# Designing a two-helix minibinder against a bacterial HEPN domain

The feature that stands out on this target is a glutamate that sits close to two others, giving one end of the binding site a strongly acidic character. It belongs to a HEPN domain-containing protein from Sedimentibacter.

Target sequence: MATYLEIAENEYKFLIETLEIGDYANVAYKSQQASEKYLKHLVEIKGEPSKNVRELLHTHSLQSLYRYLKNTLDIEIELDISELSLLTSLYYDVRYPNINYFIPDKREAMLYIEITKEIRRKVLAIIEE

That residue is Glu83, and its neighbors are Glu114 and Glu118. Around them the site changes character: Leu86 and Leu111 are greasy, Ser61, Ser64, Ser82 and Ser85 are small and polar, and Phe102 sits in a loop near Arg107 and Glu108.

The binder is a 63-residue minibinder.

Starting design: MKSVRELFREFMRALREASAEVLEEAVERLVEEYGLSEEQARDLVEVAFMRQALASFRKRLRQ

Modelled complex:
């Protein structure tokens, strides 16, 4: 029964603590998860009920969610595509043993938190207006 | 003194600018030759582009 926003806020609130204990892989994963849910919340509340939207709500691609919001719904939200694509990669590259697997360092984890904070701020601003 | 985020943004801006024509041609080819929607084609091109870009960025960051 939790909304995407409630899920996103829950993932977000522990990012700093996760960083402080040095769990940078989880910082990366939670940054992607929180950002995904923030964007999905906008898609759900602003989008039209449709097969296309239901399929979109199953994605982990932040850039796909963003393109729908910007290009289909014409929502005024400015995010950097490369930063969204970076976070999207974290869903896969910090969870599964594969050729792209890596463990982020602290600087990289702080980068992911920075991007997530901006996404959160901009999503909340749209919701409150 | 540049933050990691500024380094990332600068790296990606330069790389996208240098790759712009190739990326757009790849999108067009996927639409025309494989019948993908523009959105499908852009996402596939973005994924492939970002895998190479991120590998390069991380290598530079950790040198």
């Amino acid at each position: 029964m939790a909304t995407y926003l409630e899920i996103a806020e829950n993932e977000y609130k522990f990012l700093i603590e996760t960083l402080e204990i040095g769990d940078y892989a989880n910082v990366a994963y939670k940054s992607q998860q929180a950002s995904e849910k923030y964007l999905k919340h906008l898609v759900e509340i602003k989008g039209e009920p449709s097969k296309n939207v239901r399929e979109l709500l199953h994605t982990h691609s932040l850039q796909s969610l963003y393109r729908y919001l910007k290009n289909t719904l014409d929502i005024e939200i400015e995010l950097d595509i490369s930063e969204l694509s970076l976070l999207t990669s974290l869903y896969y590259d910090v969870r599964y043993p594969n050729i792209n697997y890596f463990i982020p360092d602290k600087r990289e984890a702080m980068l992911y938190i920075e991007i997530t904070k901006e996404i959160r701020r901009k999503v909340l601003a749209i919701i409150e207006e | 003194m540049k933050s990691v985020r500024e380094l990332f943004r600068e790296f990606m801006r330069a790389l996208r600018e240098a790759s712009a024509e190739v990326l757009e041609e790849a999108v067009e080819r996927l639409v025309e030759e494989y019948g993908l929607s523009e959105e499908q084609a852009r996402d596939l091109v973005e994924v492939a582009f970002m895998r190479q870009a991120l590998a390069s960025f991380r290598k530079r960051l950790r040198q």

Its helix 1 sets Arg5 and Arg9 against the acidic patch, with Phe8 between them on Ser82, Glu83 and Leu86. Its helix 2 runs from Asp43, near the target's serines, to Arg58 and Arg62, near Phe102 and Glu108. Structures and outcomes alike are computed, not measured: each verdict on binding rests on interface scores taken from predicted structures.

1. The first mutant carries two changes, Arg16→Ala on helix 1 and Arg58→Glu on helix 2. In the starting design Arg16 hydrogen-bonds to the target's Ser82, and Arg58 lies against Phe102. The pair is predicted to be badly damaging, so the starting design remains the running best. Ala16 has no steady contact with the target, while Glu58 now sits by the target's Glu108. Two negative charges side by side probably repel, but the changes came together, and the loss can't be divided between them.

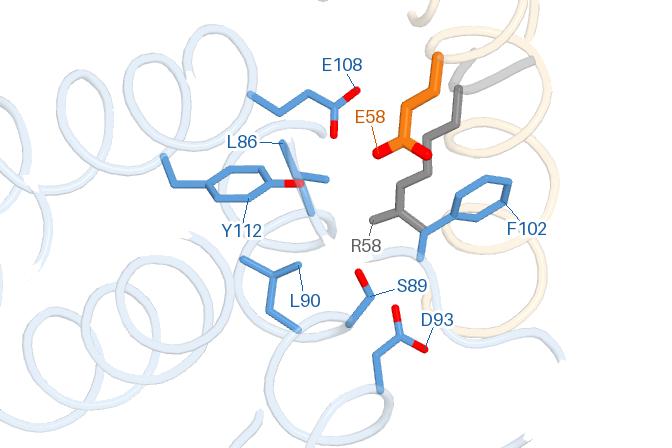
Arg58→Glu, with the old side chain in gray, the new one in orange and target residues including Phe102 and Glu108 in blue. Dashes in these pictures mark polar contacts in a single prediction; the text follows the consensus of the predictions, so the two can differ.

2. Next come Ser3→Thr, in the loop before helix 1, and Asp43→Glu, at the start of helix 2's contact with the target. Ser3 touches nothing on the target; Asp43 hydrogen-bonds to Ser61 and Ser64 and forms a salt bridge with Arg67. The calculation puts this mutant level with the running best, which stays unchanged. Thr3 still makes no contact, and Glu43 only grazes Ser64 and Arg67. Glutamate keeps the negative charge of aspartate, which may be why the swap is tolerated even with looser contacts.

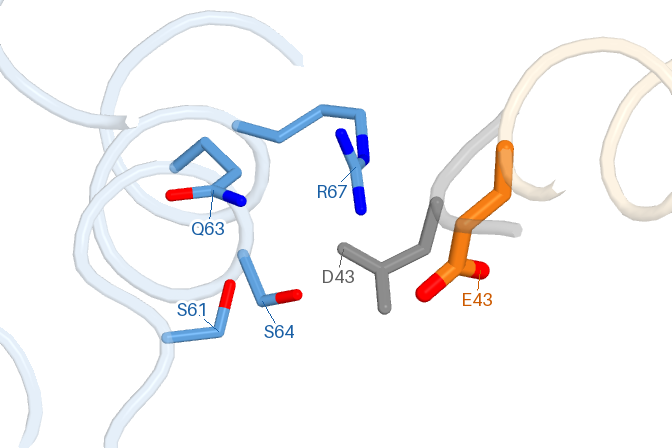
Asp43→Glu beside the target's Ser61, Gln63, Ser64 and Arg67.

3. Two changes on helix 2 follow: Val47→Thr and Arg62→Asn. Val47 has no steady contact with the target. Arg62 hydrogen-bonds to the backbone of Ile103 and pairs with the charge of Glu108. This mutant outperforms the starting design in silico and becomes the running best, so Thr47 and Asn62 are carried forward. Thr47 now hydrogen-bonds to Gln63, and Asn62 to Arg107. Elsewhere, Arg58 takes up a hydrogen bond to the backbone of Ile103. Polar side chains probably suit these polar neighbors, though nothing here separates one change from the other.

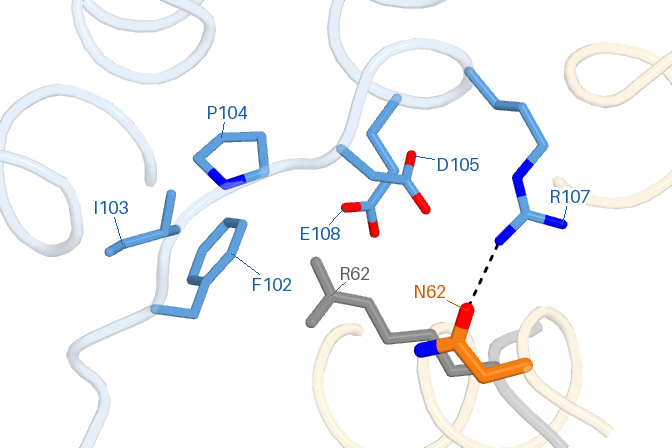
Arg62→Asn near the target's Ile103, Arg107 and Glu108.

4. Phe8→Trp enlarges the aromatic residue in the middle of helix 1's contact surface. Phe8 rests on Ser82, Glu83 and Leu86. The larger ring system is predicted to bind worse, and Phe8 stays. Trp8 keeps Ser82 and Leu86 but loses Glu83, and Asp43, far along the binder on helix 2, drops its hydrogen bonds to Ser61 and Gln63. The likely reason is size: tryptophan is bulkier than the residue this spot already holds.

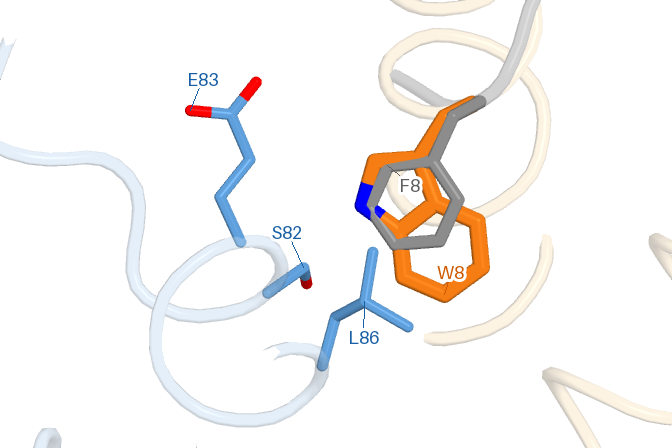
Phe8→Trp against the target's Ser82, Glu83 and Leu86.

5. Arg16→Leu tests helix 1 where its side chain hydrogen-bonds to the target's Ser82. The mutant ranks far lower than the running best, so Arg16 is kept. Leu16 merely skims Ser82, and the hydrogen bonds from Asp43 to Ser64 and from Thr47 to Gln63 disappear as well. Leucine has no polar group to offer a serine, which probably accounts for part of the drop.

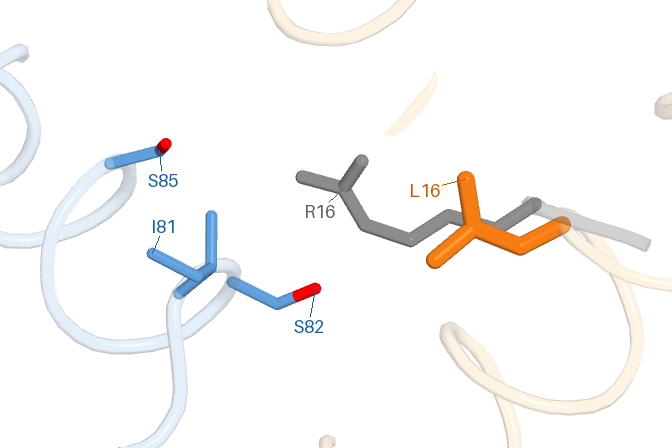
Arg16→Leu near the target's Ile81, Ser82 and Ser85.

6. Arg58→Trp changes the far end of helix 2. In the running best, Arg58 lies on Phe102 and Glu108, pairs with the charge of Glu108 and hydrogen-bonds to the backbone of Ile103. The calculation disfavors the swap, and Arg58 stays. Trp58 covers Arg107, Glu108 and Leu111 and still hydrogen-bonds to Glu108, so contact is not what is missing. Tryptophan carries no positive charge, however, and the salt bridge to Glu108 is gone, a plausible cause.

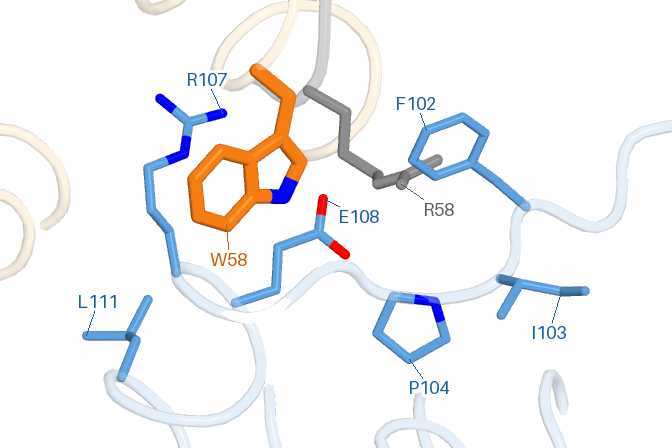
Arg58→Trp beside the target's Phe102, Arg107, Glu108 and Leu111.

7. Phe8→Ile returns to the center of helix 1, replacing the ring on Ser82, Glu83 and Leu86 with a smaller, branched side chain. It is predicted to be severely damaging, and Phe8 is retained. The model no longer settles on a trustworthy arrangement of the two chains, so the new contacts can't be read. Isoleucine is greasy too, which suggests that greasiness alone is not enough here and that the aromatic ring matters.

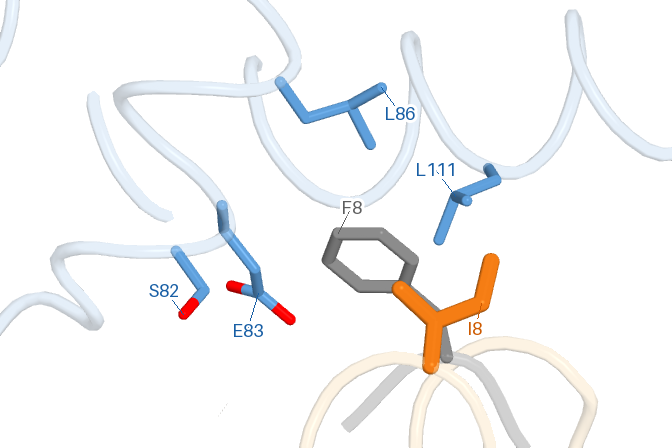
Phe8→Ile near the target's Ser82, Glu83, Leu86 and Leu111.

8. Leu54→Ala trims a side chain on helix 2 that rests on the target's Leu86 and Phe102. This mutant ranks higher than the running best and replaces it, so Ala54 joins Thr47 and Asn62. Ala54 itself makes only slight contact with Leu86 and Ser89. Glu46 gains contact with Gln63 and Ser85, including a hydrogen bond to Ser85, but gives up its salt bridge with Arg67. These gains and losses don't clearly explain the improvement; a smaller side chain may simply fit better at this position.

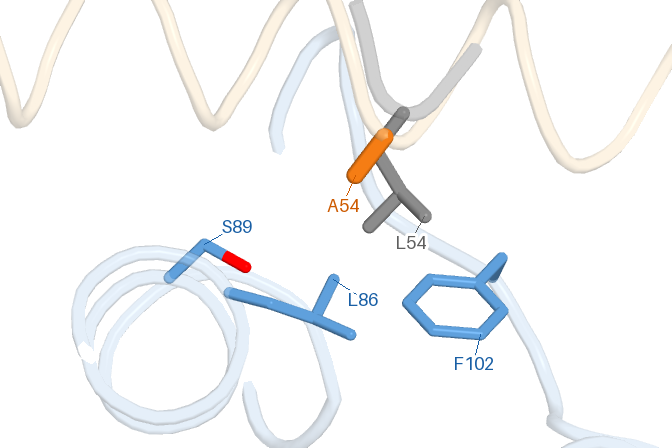
Leu54→Ala beside the target's Leu86, Ser89 and Phe102.

9. Phe8→Trp is tried again, this time with Ala54 in place. Phe8 still rests on Ser82, Glu83 and Leu86. In silico the mutant underperforms the running best by a wide margin, and Phe8 is kept. As before, Trp8 holds on to Ser82 and Leu86 and loses Glu83, with no other contact changes of note. Bulk is again the likely problem, although the contacts don't show why the penalty is larger on this background.

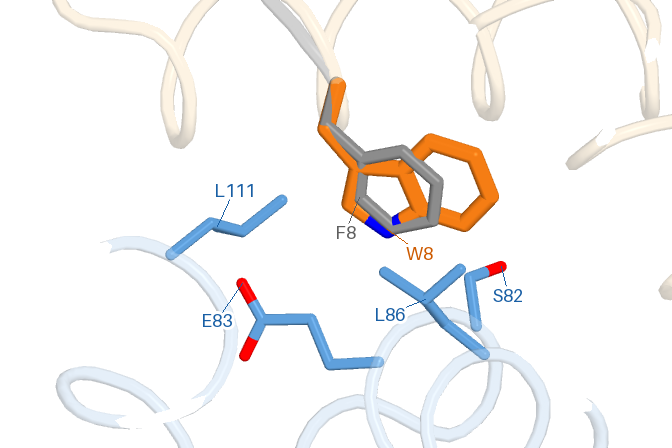
Phe8→Trp, with the target's Ser82, Glu83, Leu86 and Leu111 drawn.

10. The same Phe8→Trp now comes with Arg5→Leu, one helical turn earlier. Arg5 forms salt bridges with Glu83, Glu114 and Glu118 and also lies against Leu111. The double mutant is predicted to bind far worse, and neither change is carried forward. Leu5 touches Leu111 and Glu114, and Trp8 reaches Glu83, Leu86 and Leu111. Leucine can't pair with the glutamates' charges, a likely handicap, but Trp8 is already heavily disfavored alone, so this mutant can't show how much Leu5 costs.

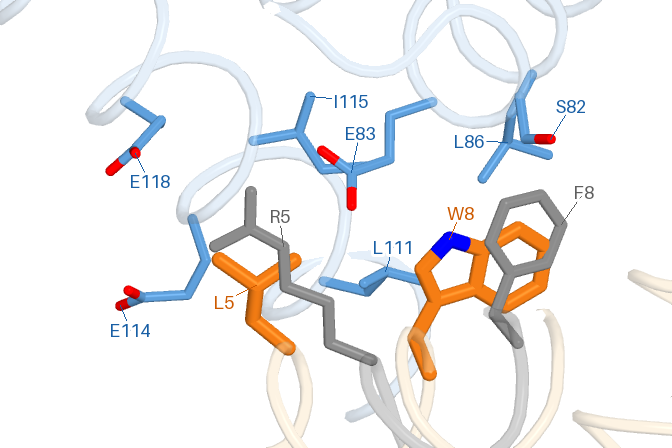
Arg5→Leu and Phe8→Trp near the target's Glu83, Leu86, Leu111, Glu114 and Glu118.

11. Asp43→Val removes the charge at the start of helix 2's contact with the target. In the running best, Asp43 hydrogen-bonds to Ser61, Gln63 and Ser64. The mutant ranks lower, and Asp43 stays. Val43 rests on Ser61 only. Glu39 picks up Ser64 and Arg67, yet Glu46 loses its contacts with Ser85. Valine's side chain can't form hydrogen bonds, a poor match for a stretch of polar target residues.

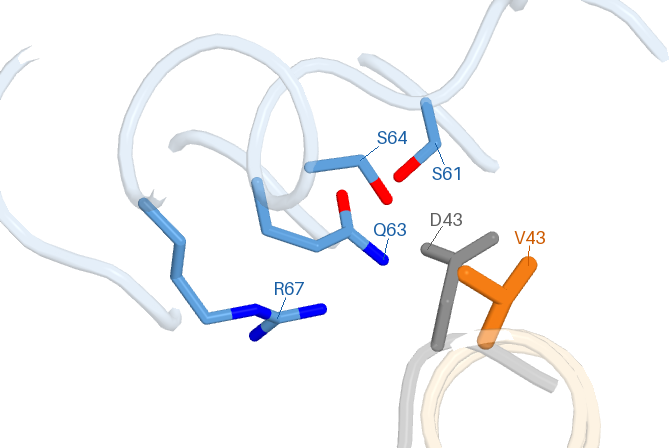
Asp43→Val beside the target's Ser61, Gln63, Ser64 and Arg67.

12. Asp43→Val appears again, now with Arg16→Ile. The first gives up hydrogen bonds to Ser61, Gln63 and Ser64, the second a hydrogen bond to Ser82. Together they are strongly disfavored by the calculation, and the running best is unchanged. Val43 has no steady contact this time, and Ile16 scarcely meets Ser82. Since Val43 alone costs less on the same background, Ile16 probably adds to the damage, which would fit a need for a polar side chain at position 16.

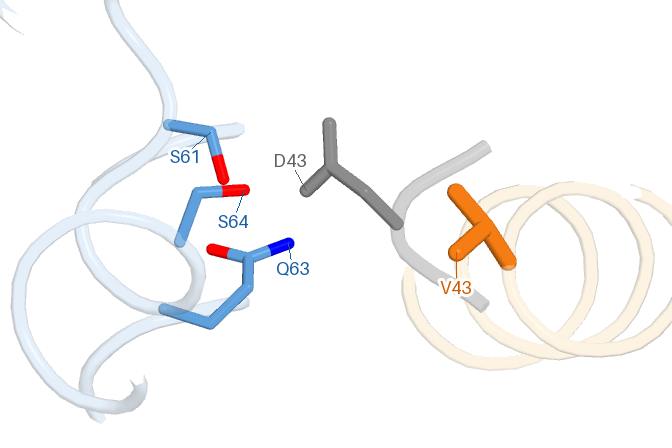
Asp43→Val near the target's Ser61, Gln63 and Ser64.

13. Val4→Ile adds a little bulk near the start of helix 1, where Val4 rests on the target's Leu111. The result is neutral: the mutant ranks about the same, and Val4 is kept. Ile4 touches Arg107 as well as Leu111, while Leu61 on helix 2 lets go of Arg107. Both side chains are greasy and close in size, so a small difference is unsurprising.

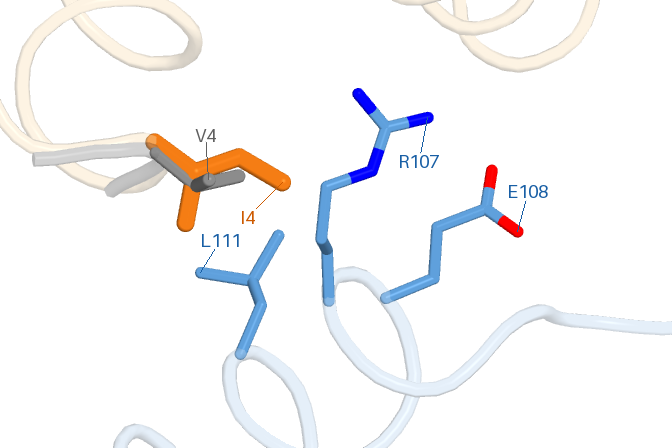
Val4→Ile against the target's Arg107, Glu108 and Leu111.

14. Ser19→Tyr puts a large aromatic residue further along helix 1, where Ser19 has no steady contact with the target. The calculation finds it tolerated, with no real gain or loss, and Ser19 stays. Tyr19 doesn't reach the target either, which probably explains the flat result.

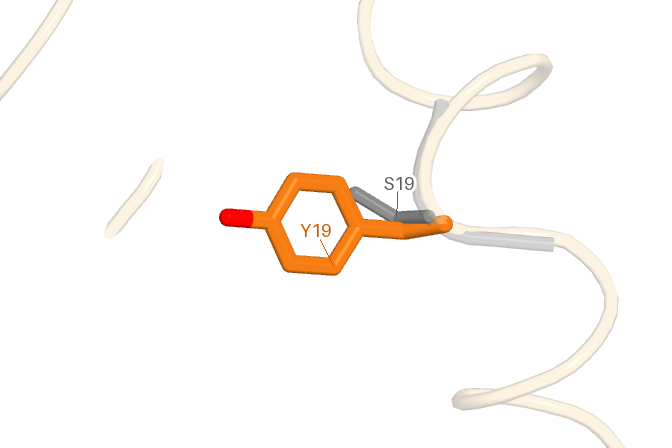
Ser19→Tyr, with no target residue close enough to be drawn.

15. Arg5→Phe tests the acidic patch with position 5 as the only change. Arg5 pairs with Glu83, Glu114 and Glu118 and lies along Leu111. The mutant falls far below the running best in the predicted ranking, and Arg5 is retained. Phe5 actually touches plenty: Glu83, Leu111, Glu114 and Ile115. What it lacks is a positive charge, so three glutamates lose their partner, and the added greasy contact apparently doesn't make up for it.

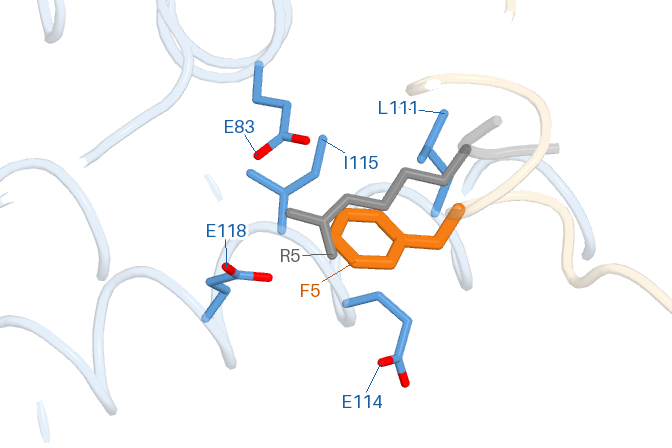
Arg5→Phe near the target's Glu83, Leu111, Glu114, Ile115 and Glu118.

16. Met12→Lys places a positive charge on helix 1 where Met12 rests on Ser82. It is predicted to be highly damaging, and Met12 stays. Lys12 does form salt bridges with Asp80 and Glu83, but Arg9 loses its own salt bridges with those same two residues. The new lysine may therefore be competing with Arg9 instead of adding to it, though the contacts alone hardly account for so large a drop.

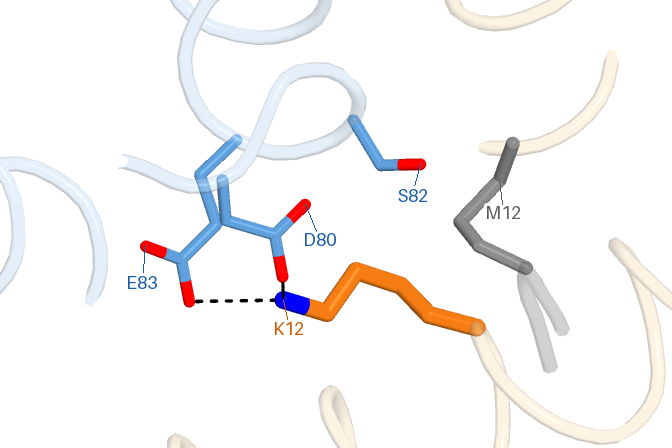
Met12→Lys beside the target's Asp80, Ser82 and Glu83.

The best design overall is therefore the mutant with Val47→Thr, Leu54→Ala and Arg62→Asn, which is predicted to bind better than the starting design.

Best design: MKSVRELFREFMRALREASAEVLEEAVERLVEEYGLSEEQARDLVETAFMRQAAASFRKRLNQ

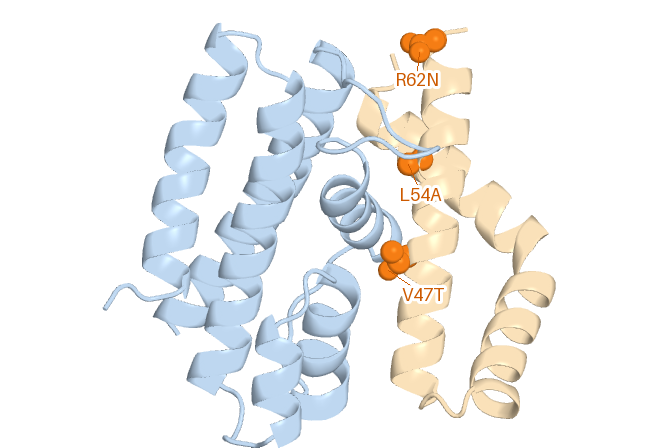
The whole complex, with the target in pale blue, the binder in pale orange and the side chains that differ from the starting design as orange spheres.

What does this target want from a binder? The predictions favor positive charge facing the acidic patch: Arg5 pairs with Glu83, Glu114 and Glu118, and phenylalanine there fails despite touching much the same surface. More positive charge is not automatically better, as Lys12 shows; Met12 is the better choice beside Arg9. Between these charges, position 8 calls for phenylalanine, since tryptophan and isoleucine both rank lower.

Next to Ser82, Arg16 looks important. Leucine alone is costly there, and alanine and isoleucine appear only in poorly ranked pairs. Near Ser61, Gln63 and Ser64, position 43 favors an acidic side chain: aspartate works, glutamate seems tolerated (tested alongside a change at position 3), and valine is worse. By Phe102 and Glu108, Arg58 is favored over tryptophan, and glutamate looks unwise, though it was only tried together with the loss of Arg16.

Thr47 and Asn62 are favored as a pair, with their separate shares unknown. Alanine is preferred over leucine at position 54, for reasons the contacts leave open. Position 4 accepts valine or isoleucine, and position 19 has little influence. Above all, the predictions advise against trading a charged or hydrogen-bonding residue for a greasy one at this site, even when the replacement still touches the target.